Scientist: A tyrosine on a strand near the N-terminus marks this site on the glycine cleavage system H protein from unclassified Gammaproteobacteria. The target sequence is: MRTLYYTEEHEWVAVDGEKATIGVTDFAQQQLGDIVFIDLPEIGEQLTNDQEAAVIESVKAAGEIKSPIEGEVIAINEMLAETPETINKDPMGDGWCFILRIKDYGEIANLLDEASYKALIQD

The starting binder, a nanobody, is: EVQLVESGGGVVQPGGSLRLSCVASRITLSTSVPAWYRQTPGNQRDWLATILPKGDLFYADSVKGRFTVSRDNAKNTVYLQMNSLRPEDTALYYCRDELNDYWGQGTLVTVSS

Co-folded model of the target and the binder:
């Protein structure tokens, strides 16, 4: 079973046991527009909370995906190098970006639940 | 001074069950992030399970389906119910407050025939 959390920077975090899958929300991909490039972290990289983990570029803007929690990168979505528009088409599914092995579950307590995130984006 | 005190450890046969308790003083567990860890000699402490203030539960793959965390806020206590115990579950079991990085002294669980 996976539990979904969010950041104020419009990342989603799906937690399942020792793993967290990270991507951008549907709101984020709508704001960015057509995504043309993503530079993903390296497998084995140790990320800290709020560390810049990936670079994402659209026709309108460039930005970064920051890691919402501390963890080791154990997987990346390599197909995004060839088809970054998958993030636009299915941001919460096939458009996932990287997976972390979780080190500090206390950090998850600071993330937004779905209700809080919906309130944030409707303001 | 903050204290986390584990209890309930002991010797049990394979397939048996044991319930560990962690009682906290001078902190409130319901607004913190209590977790269970275990350690075998010569190894790092392994994370087992965590409960968030809102009640979300997370388990390591090695114990999922066999171990259950619960909390009694009135007693400022978190529990680890361990079922279907195996010899590889033999370890010193620790309670930790993840937010403030406090550890208990541990309670020993031995699973042997």
């Amino acid at each position: 079973m996976r539990t979904l959390y969010y950041t104020e920077e419009h990342e989603w975090v799906a937690v399942d046991g020792e793993k967290a899958t990270i991507g951008v929300t549907d709101f984020a991909q709508q704001q960015l527009g057509d995504i043309v490039f993503i530079d993903l972290p390296e497998i084995g990289e140790q990320l800290t909370n709020d560390q810049e983990a990936a670079v994402i570029e659209s026709v309108k803007a460039a930005g970064e995906i920051k890691s919402p929690i501390e963890g080791e990168v154990i997987a990346i979505n390599e197909m995004l190098a060839e088809t970054p528009e998958t993030i636009n088409k299915d941001p919460m599914g096939d458009g996932w970006c990287f997976i972390l092995r979780i080190k500090d579950y206390g950090e998850i307590a600071n993330l937004l639940d779905e209700a809080s995130y919906k309130a944030l984006i409707q303001d | 001074e903050v204290q986390l005190v584990e209890s309930g450890g002991g010797v049990v046969q394979p397939g048996g069950s044991l319930r560990l308790s962690c009682v906290a003083s001078r902190i409130t567990l319901s607004t913190s992030v209590p977790a269970w860890y275990r350690q075998t000699p010569g190894n790092q402490r392994d994370w087992l399970a965590t409960i968030l203030p809102k009640g979300d539960l997370f388990y390591a793959d090695s114990v999922k389906g066999r171990f259950t965390v619960s909390r009694d806020n009135a007693k400022n206590t978190v529990y680890l119910q361990m079922n279907s115990l195996r010899p590889e579950d033999t370890a010193l079991y620790y309670c930790r407050d993840e937010l403030n990085d406090y550890w208990g002294q541990g309670t020993l669980v031995t699973v042997s025939s």

With residues numbered sequentially along each chain, not by an antibody scheme, how do the two meet?

Colleague: Every structure and shift in binding here is computed rather than measured. That tyrosine, target Y5, forms a hydrogen bond with binder D56. Binder F58 rests against target Y5, V15 and Y105, and binder W47 and T50 also meet Y105. The binder's K54 and K64 form salt bridges with target D113 and D16, respectively. Each step is compared with the baseline, the best design so far.

Scientist: What does Y59L, in the binder's CDR2, do?

Colleague: It is predicted to be harmless but no help, so the baseline stays. Tyrosine and leucine both only graze target G17, leaving little direct contact to gain or lose.

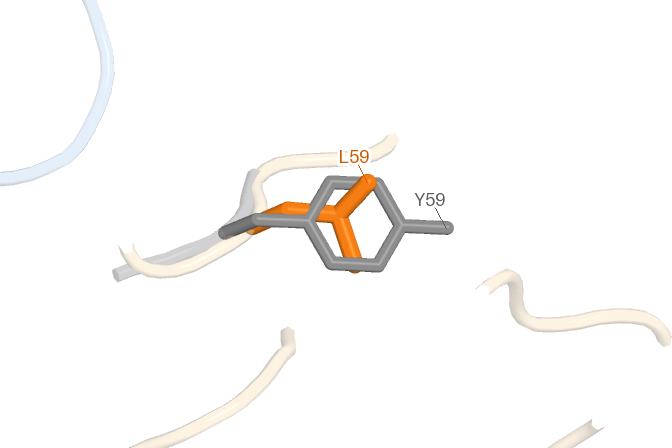
Y59L, with the old side chain gray and the new one orange; target residues, blue in close-ups, are too distant to appear here. Dashes in these pictures mark polar contacts in a single prediction; a bond that most other predictions lack is treated as absent in the text.

Scientist: And L52R, also in CDR2?

Colleague: Computed binding goes down sharply. The leucine lightly brushes target Y5, Y105, I108 and A109, while the arginine variant cannot be placed reliably. A long, charged side chain probably suits this largely nonpolar patch poorly.

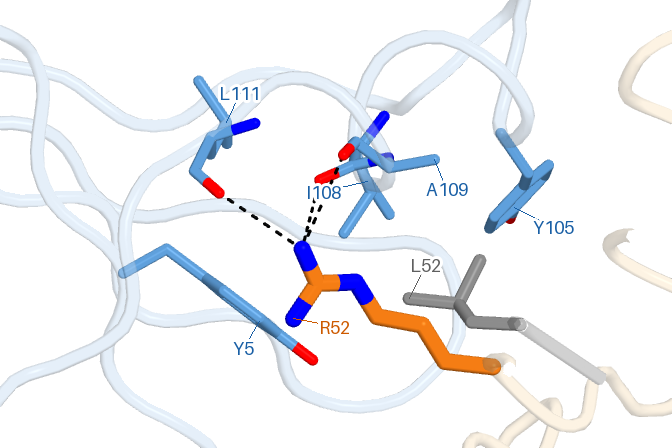
L52R, shown with target Y5, Y105, I108, A109 and L111.

Scientist: What about D56E and F58Y together in CDR2?

Colleague: The pair is predicted to diminish binding greatly. Both original residues contact target Y5, and the variant's contacts are uncertain. Glutamate lengthens the hydrogen-bonding side chain and tyrosine adds a hydroxyl to a packed ring, but this step cannot separate their effects.

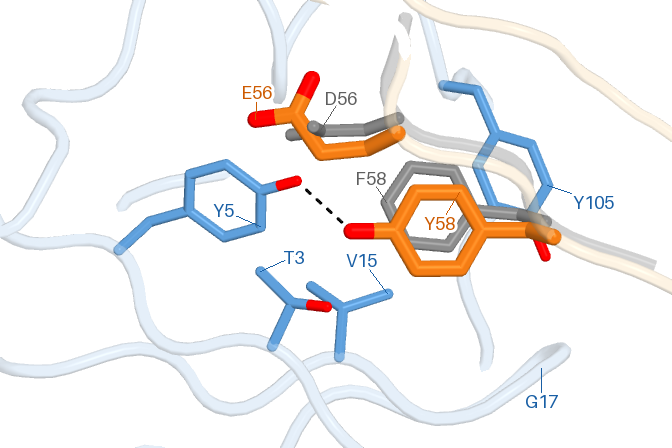
D56E and F58Y, with target T3, Y5, V15, G17 and Y105.

Scientist: Suppose the changes there are D56Q and F58I.

Colleague: That is expected to be a weaker binder. It gives up the charge beside target Y5 and the flat ring against Y5, V15 and Y105. Either loss could matter, and there is no dependable structure to say which.

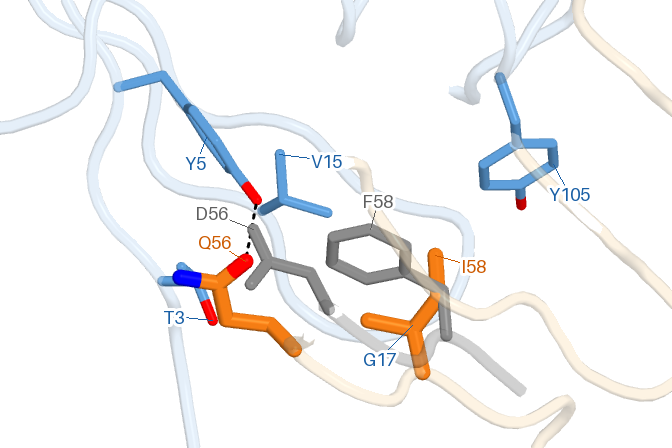
D56Q and F58I, with target T3, Y5, V15, G17 and Y105.

Scientist: How does D56N fare alone?

Colleague: It is predicted to be very harmful. Asparagine is about the size of aspartate, but its neutral amide is generally a weaker hydrogen bond acceptor. The variant's placement is unclear, so it is only an inference that the hydroxyl of target Y5 prefers a carboxylate.

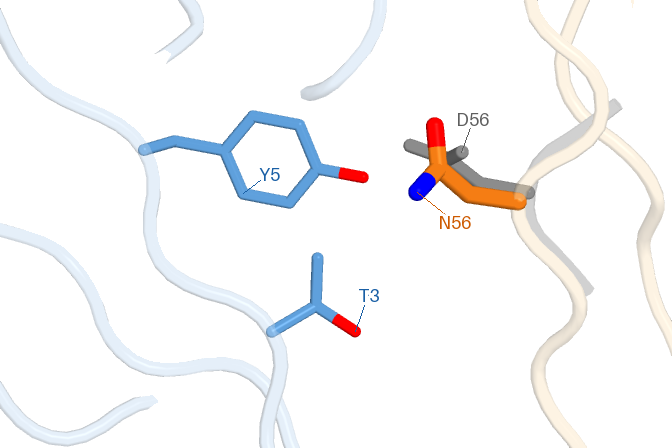
D56N beside target T3 and Y5.

Scientist: And D56E alone?

Colleague: Computed binding falls steeply, and no trustworthy arrangement emerges. Glutamate keeps the charge but adds a methylene, which may carry the carboxylate out of line with target Y5. Taken with D56N, this suggests that both charge and reach matter. It also means D56E could account for the earlier loss alongside F58Y.

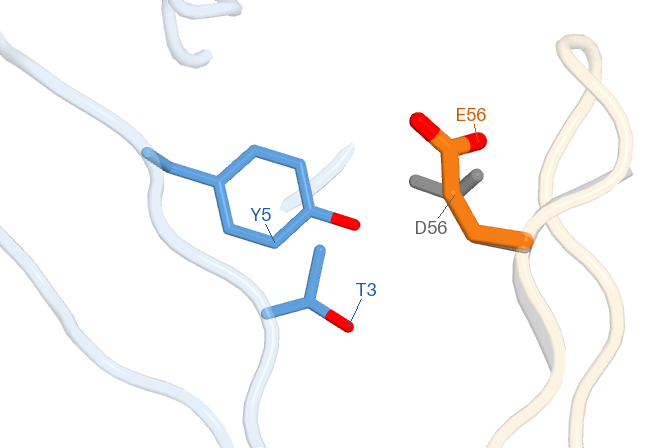
D56E beside target T3 and Y5.

Scientist: What happens with L52F in CDR2 plus L99I in CDR3?

Colleague: Together they are predicted to diminish binding. In the baseline, binder L52 skims the patch around target I108, and binder L99 lies against target G106. A bulkier ring or a branch nearer the backbone might fit badly, but the new contacts are unresolved and neither change can be singled out.

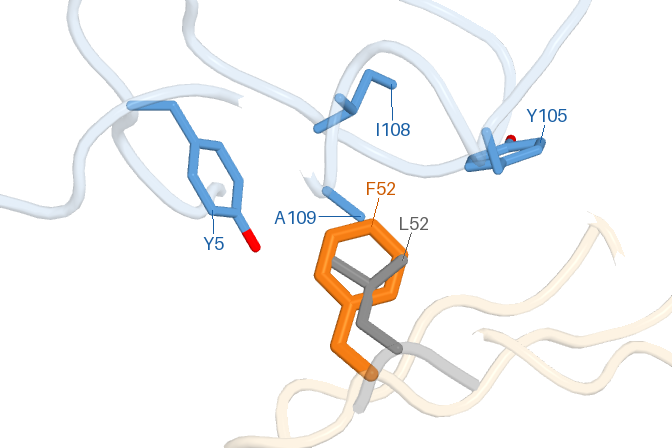
L52F, with target Y5, Y105, I108 and A109.

Scientist: What about E98D in CDR3?

Colleague: Computed binding is essentially unchanged, and the baseline keeps E98. Either acid sits near target D104, so shortening the side chain leaves the like charges close together.

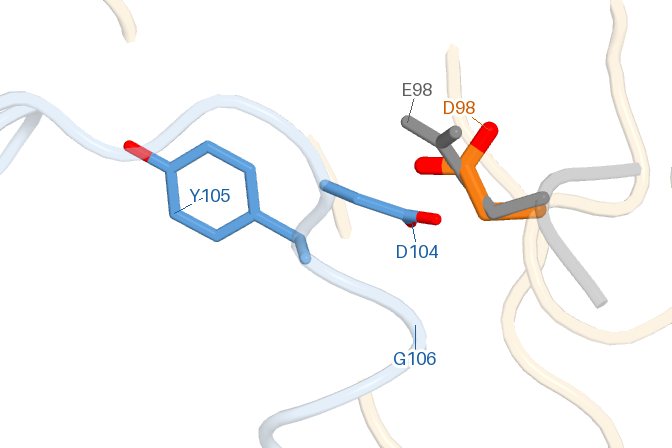
E98D, with target D104, Y105 and G106.

Scientist: And V33E in CDR1, combined with L52M?

Colleague: This variant is expected to be a weaker binder, and its position on the target is uncertain. Binder V33 originally sits against target G106, where a charge could be costly to bury. Methionine stays nonpolar but is more flexible than the leucine near target I108. Either change might contribute.

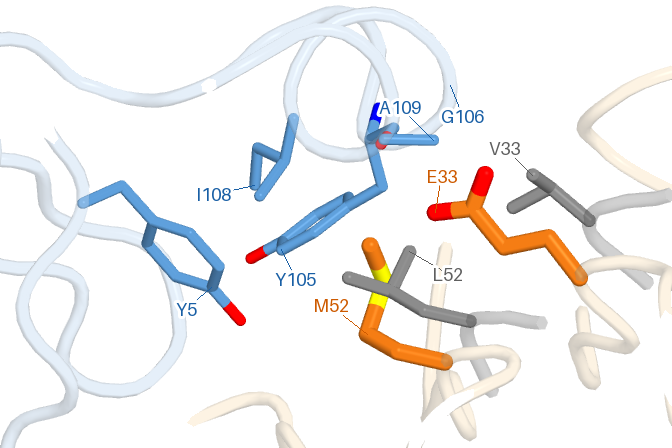
V33E and L52M, with target Y5, Y105, G106, I108 and A109.

Scientist: How about T50L with F58Y, both in CDR2?

Colleague: Computed binding goes down a long way. Binder T50 and F58 both lean on target Y105, so enlarging them may crowd that ring, though no reliable structure confirms it. F58Y again has a companion, leaving its own effect unknown.

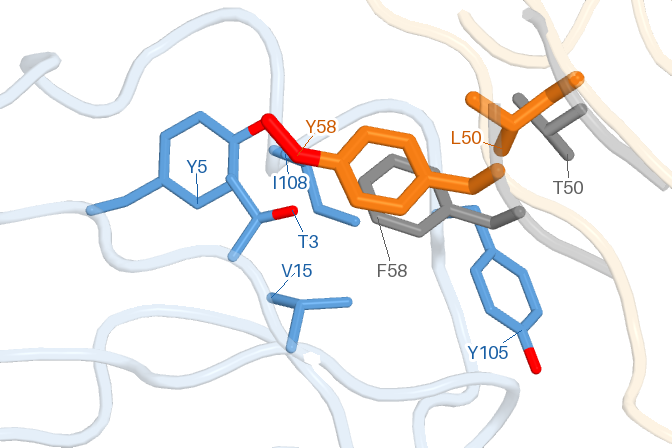
T50L and F58Y, with target T3, Y5, V15, Y105 and I108.

Scientist: What do D56W and F58K do?

Colleague: They are predicted to be very harmful, with no settled placement for the binder. A large indole replaces the small acid bonded to target Y5, and a charged chain replaces the ring against target V15. Both plausibly clash with the local chemistry. The starting design remains the baseline.

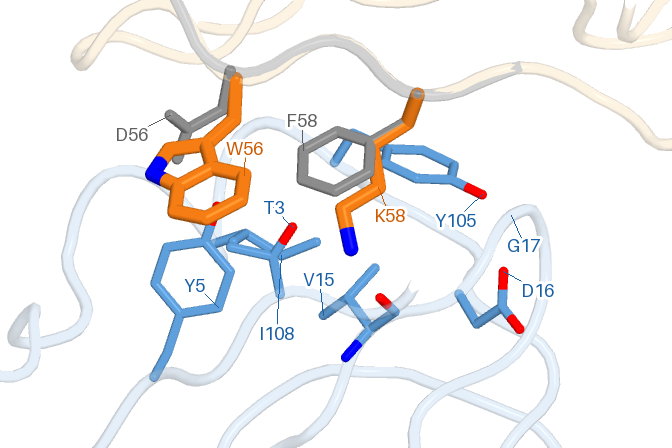
D56W and F58K laid onto the earlier design's pose, with target residues including Y5, V15, D16 and Y105.

Scientist: What about L99R in CDR3?

Colleague: It is predicted to boost binding, and it enters the baseline. Leucine lies against target G106, whereas arginine makes only glancing contact with target A109 and N110. A positive charge may suit a target with nearby acids such as D104, but no new salt bridge appears, and the contacts alone do not explain the gain.

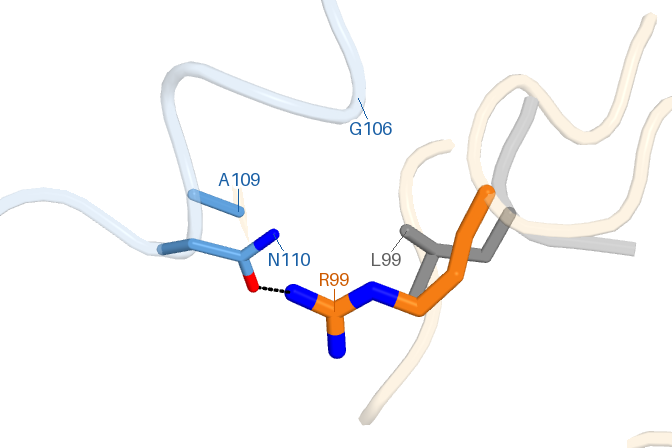
L99R, with target G106, A109 and N110.

Scientist: On that baseline, what does S32G in CDR1 do?

Colleague: Computed binding stays about level, so the change is not kept. Neither serine nor glycine has a lasting contact with the target. Elsewhere, binder E98 gains a hydrogen bond to the backbone of target Y105, while binder K64 loses its salt bridge to target D16. Those shifts may offset each other.

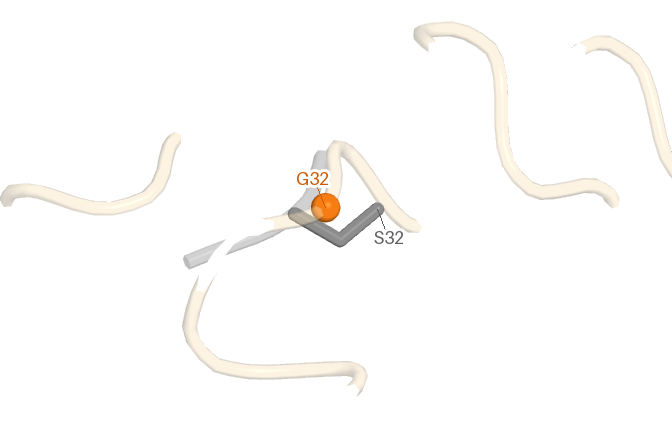
S32G, with no target residue near enough to be drawn.

Scientist: And S32G together with F58H in CDR2?

Colleague: That is expected to be a stronger binder, and both changes join L99R in the baseline. Beforehand, binder F58 rests on target T3, Y5 and V15. Histidine stays against Y5 and V15 and adds a hydrogen bond to Y5, offering both a flat ring and polar nitrogens. Binder G32 still makes no steady contact. Since S32G alone makes little difference, F58H is the likely source of the gain, though it may depend on the glycine.

The surroundings shift too. Binder L52 settles against target I108 and binder E98 against target G106, while binder V33 and T50 lose their packing. Binder D61 comes near the like charge of target D16.

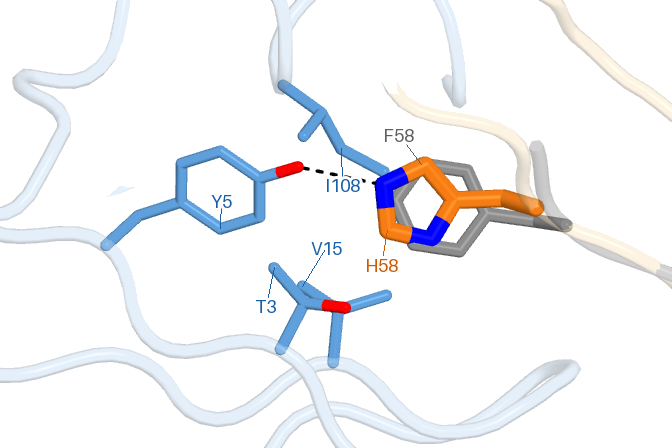
F58H, with target T3, Y5, V15 and I108.

Scientist: What follows from L52P and H58I in CDR2?

Colleague: Computed binding drops sharply, and the baseline stands. Binder L52 now nestles against target Y5, I108 and A109, and proline could shrink that contact or distort the loop. Isoleucine cannot supply histidine's hydrogen bond to Y5. Without a credible model of the complex, these remain possibilities.

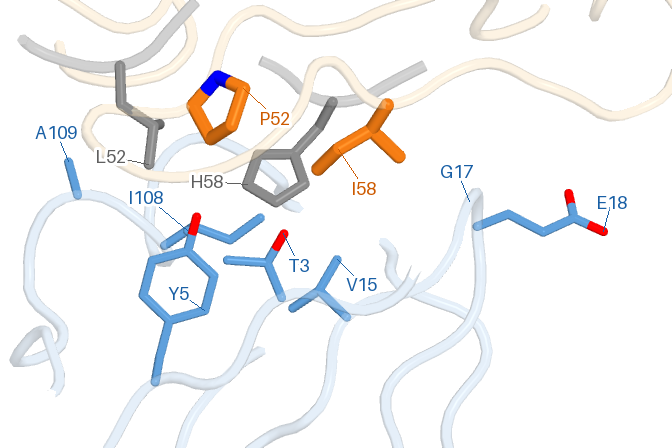
L52P and H58I, with target residues including Y5, V15, I108 and A109.

Scientist: What does Y59L do on the present baseline?

Colleague: Here it is predicted to be helpful, and it is kept. Leucine, like tyrosine, only grazes target G17, but neighboring binder H58 gains contact with target I108. The benefit may therefore be indirect, through the seating of the histidine. That would fit the same change being neutral in the starting design, which has F58.

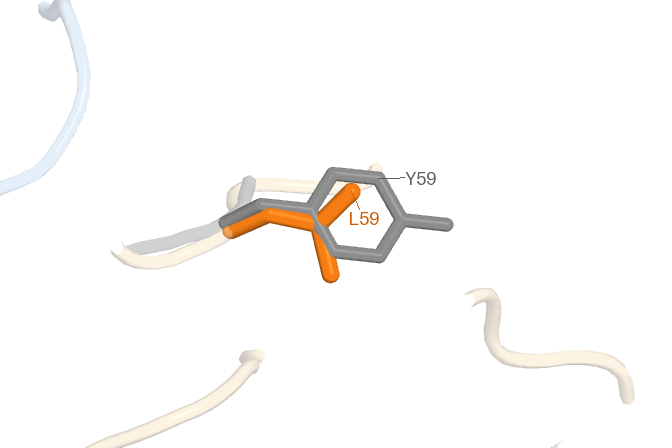
Y59L, with no target residue close enough to appear.

Scientist: Which design is best overall?

Colleague: The one carrying S32G, F58H, Y59L and L99R. It is expected to be a much stronger binder than the start, and its interface is predicted with confidence. Its sequence is: EVQLVESGGGVVQPGGSLRLSCVASRITLSTGVPAWYRQTPGNQRDWLATILPKGDLHLADSVKGRFTVSRDNAKNTVYLQMNSLRPEDTALYYCRDERNDYWGQGTLVTVSS

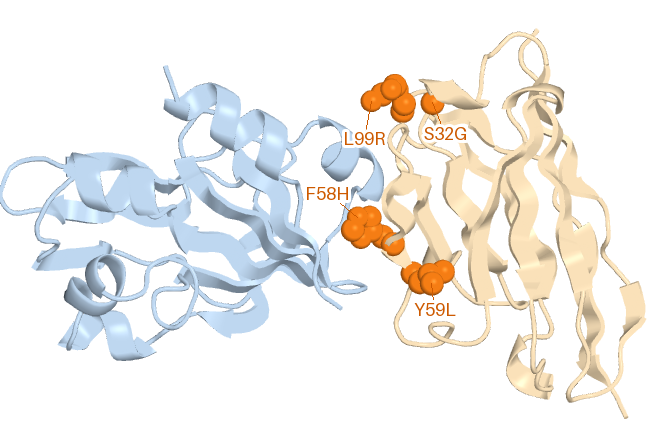
The whole final complex, with the target pale blue, the binder pale orange and the side chains that differ from the start as orange spheres.

Scientist: So what does this target want from a binder?

Colleague: The predictions favor a CDR2 fitted around target Y5. That means a short acid at binder position 56, a compact ring that can hydrogen-bond at 58, and leucine at 52 against target Y5, I108 and A109. They also favor arginine at binder position 99, for unclear reasons, and leucine at 59 once the other kept changes are present. Glycine at 32 shows no benefit alone.

Around that center, the binder's framework W47 covers target G17, E18 and Y105, and binder K54 and K64 pair with target D113 and D16, though no step varies them. Some like charges remain: binder E98 is near target D104, and binder D61 is near target D16 and E18, while also making a backbone hydrogen bond to E18.

The predictions argue against lengthening or neutralizing binder D56 and against arginine at 52. The other replacements at 52 and 58, along with V33E, T50L and L99I, lower computed binding in pairs and are never tried alone, so the case against each is less certain. Above all, the predictions favor keeping both hydrogen bonds to target Y5 and the nonpolar packing around them.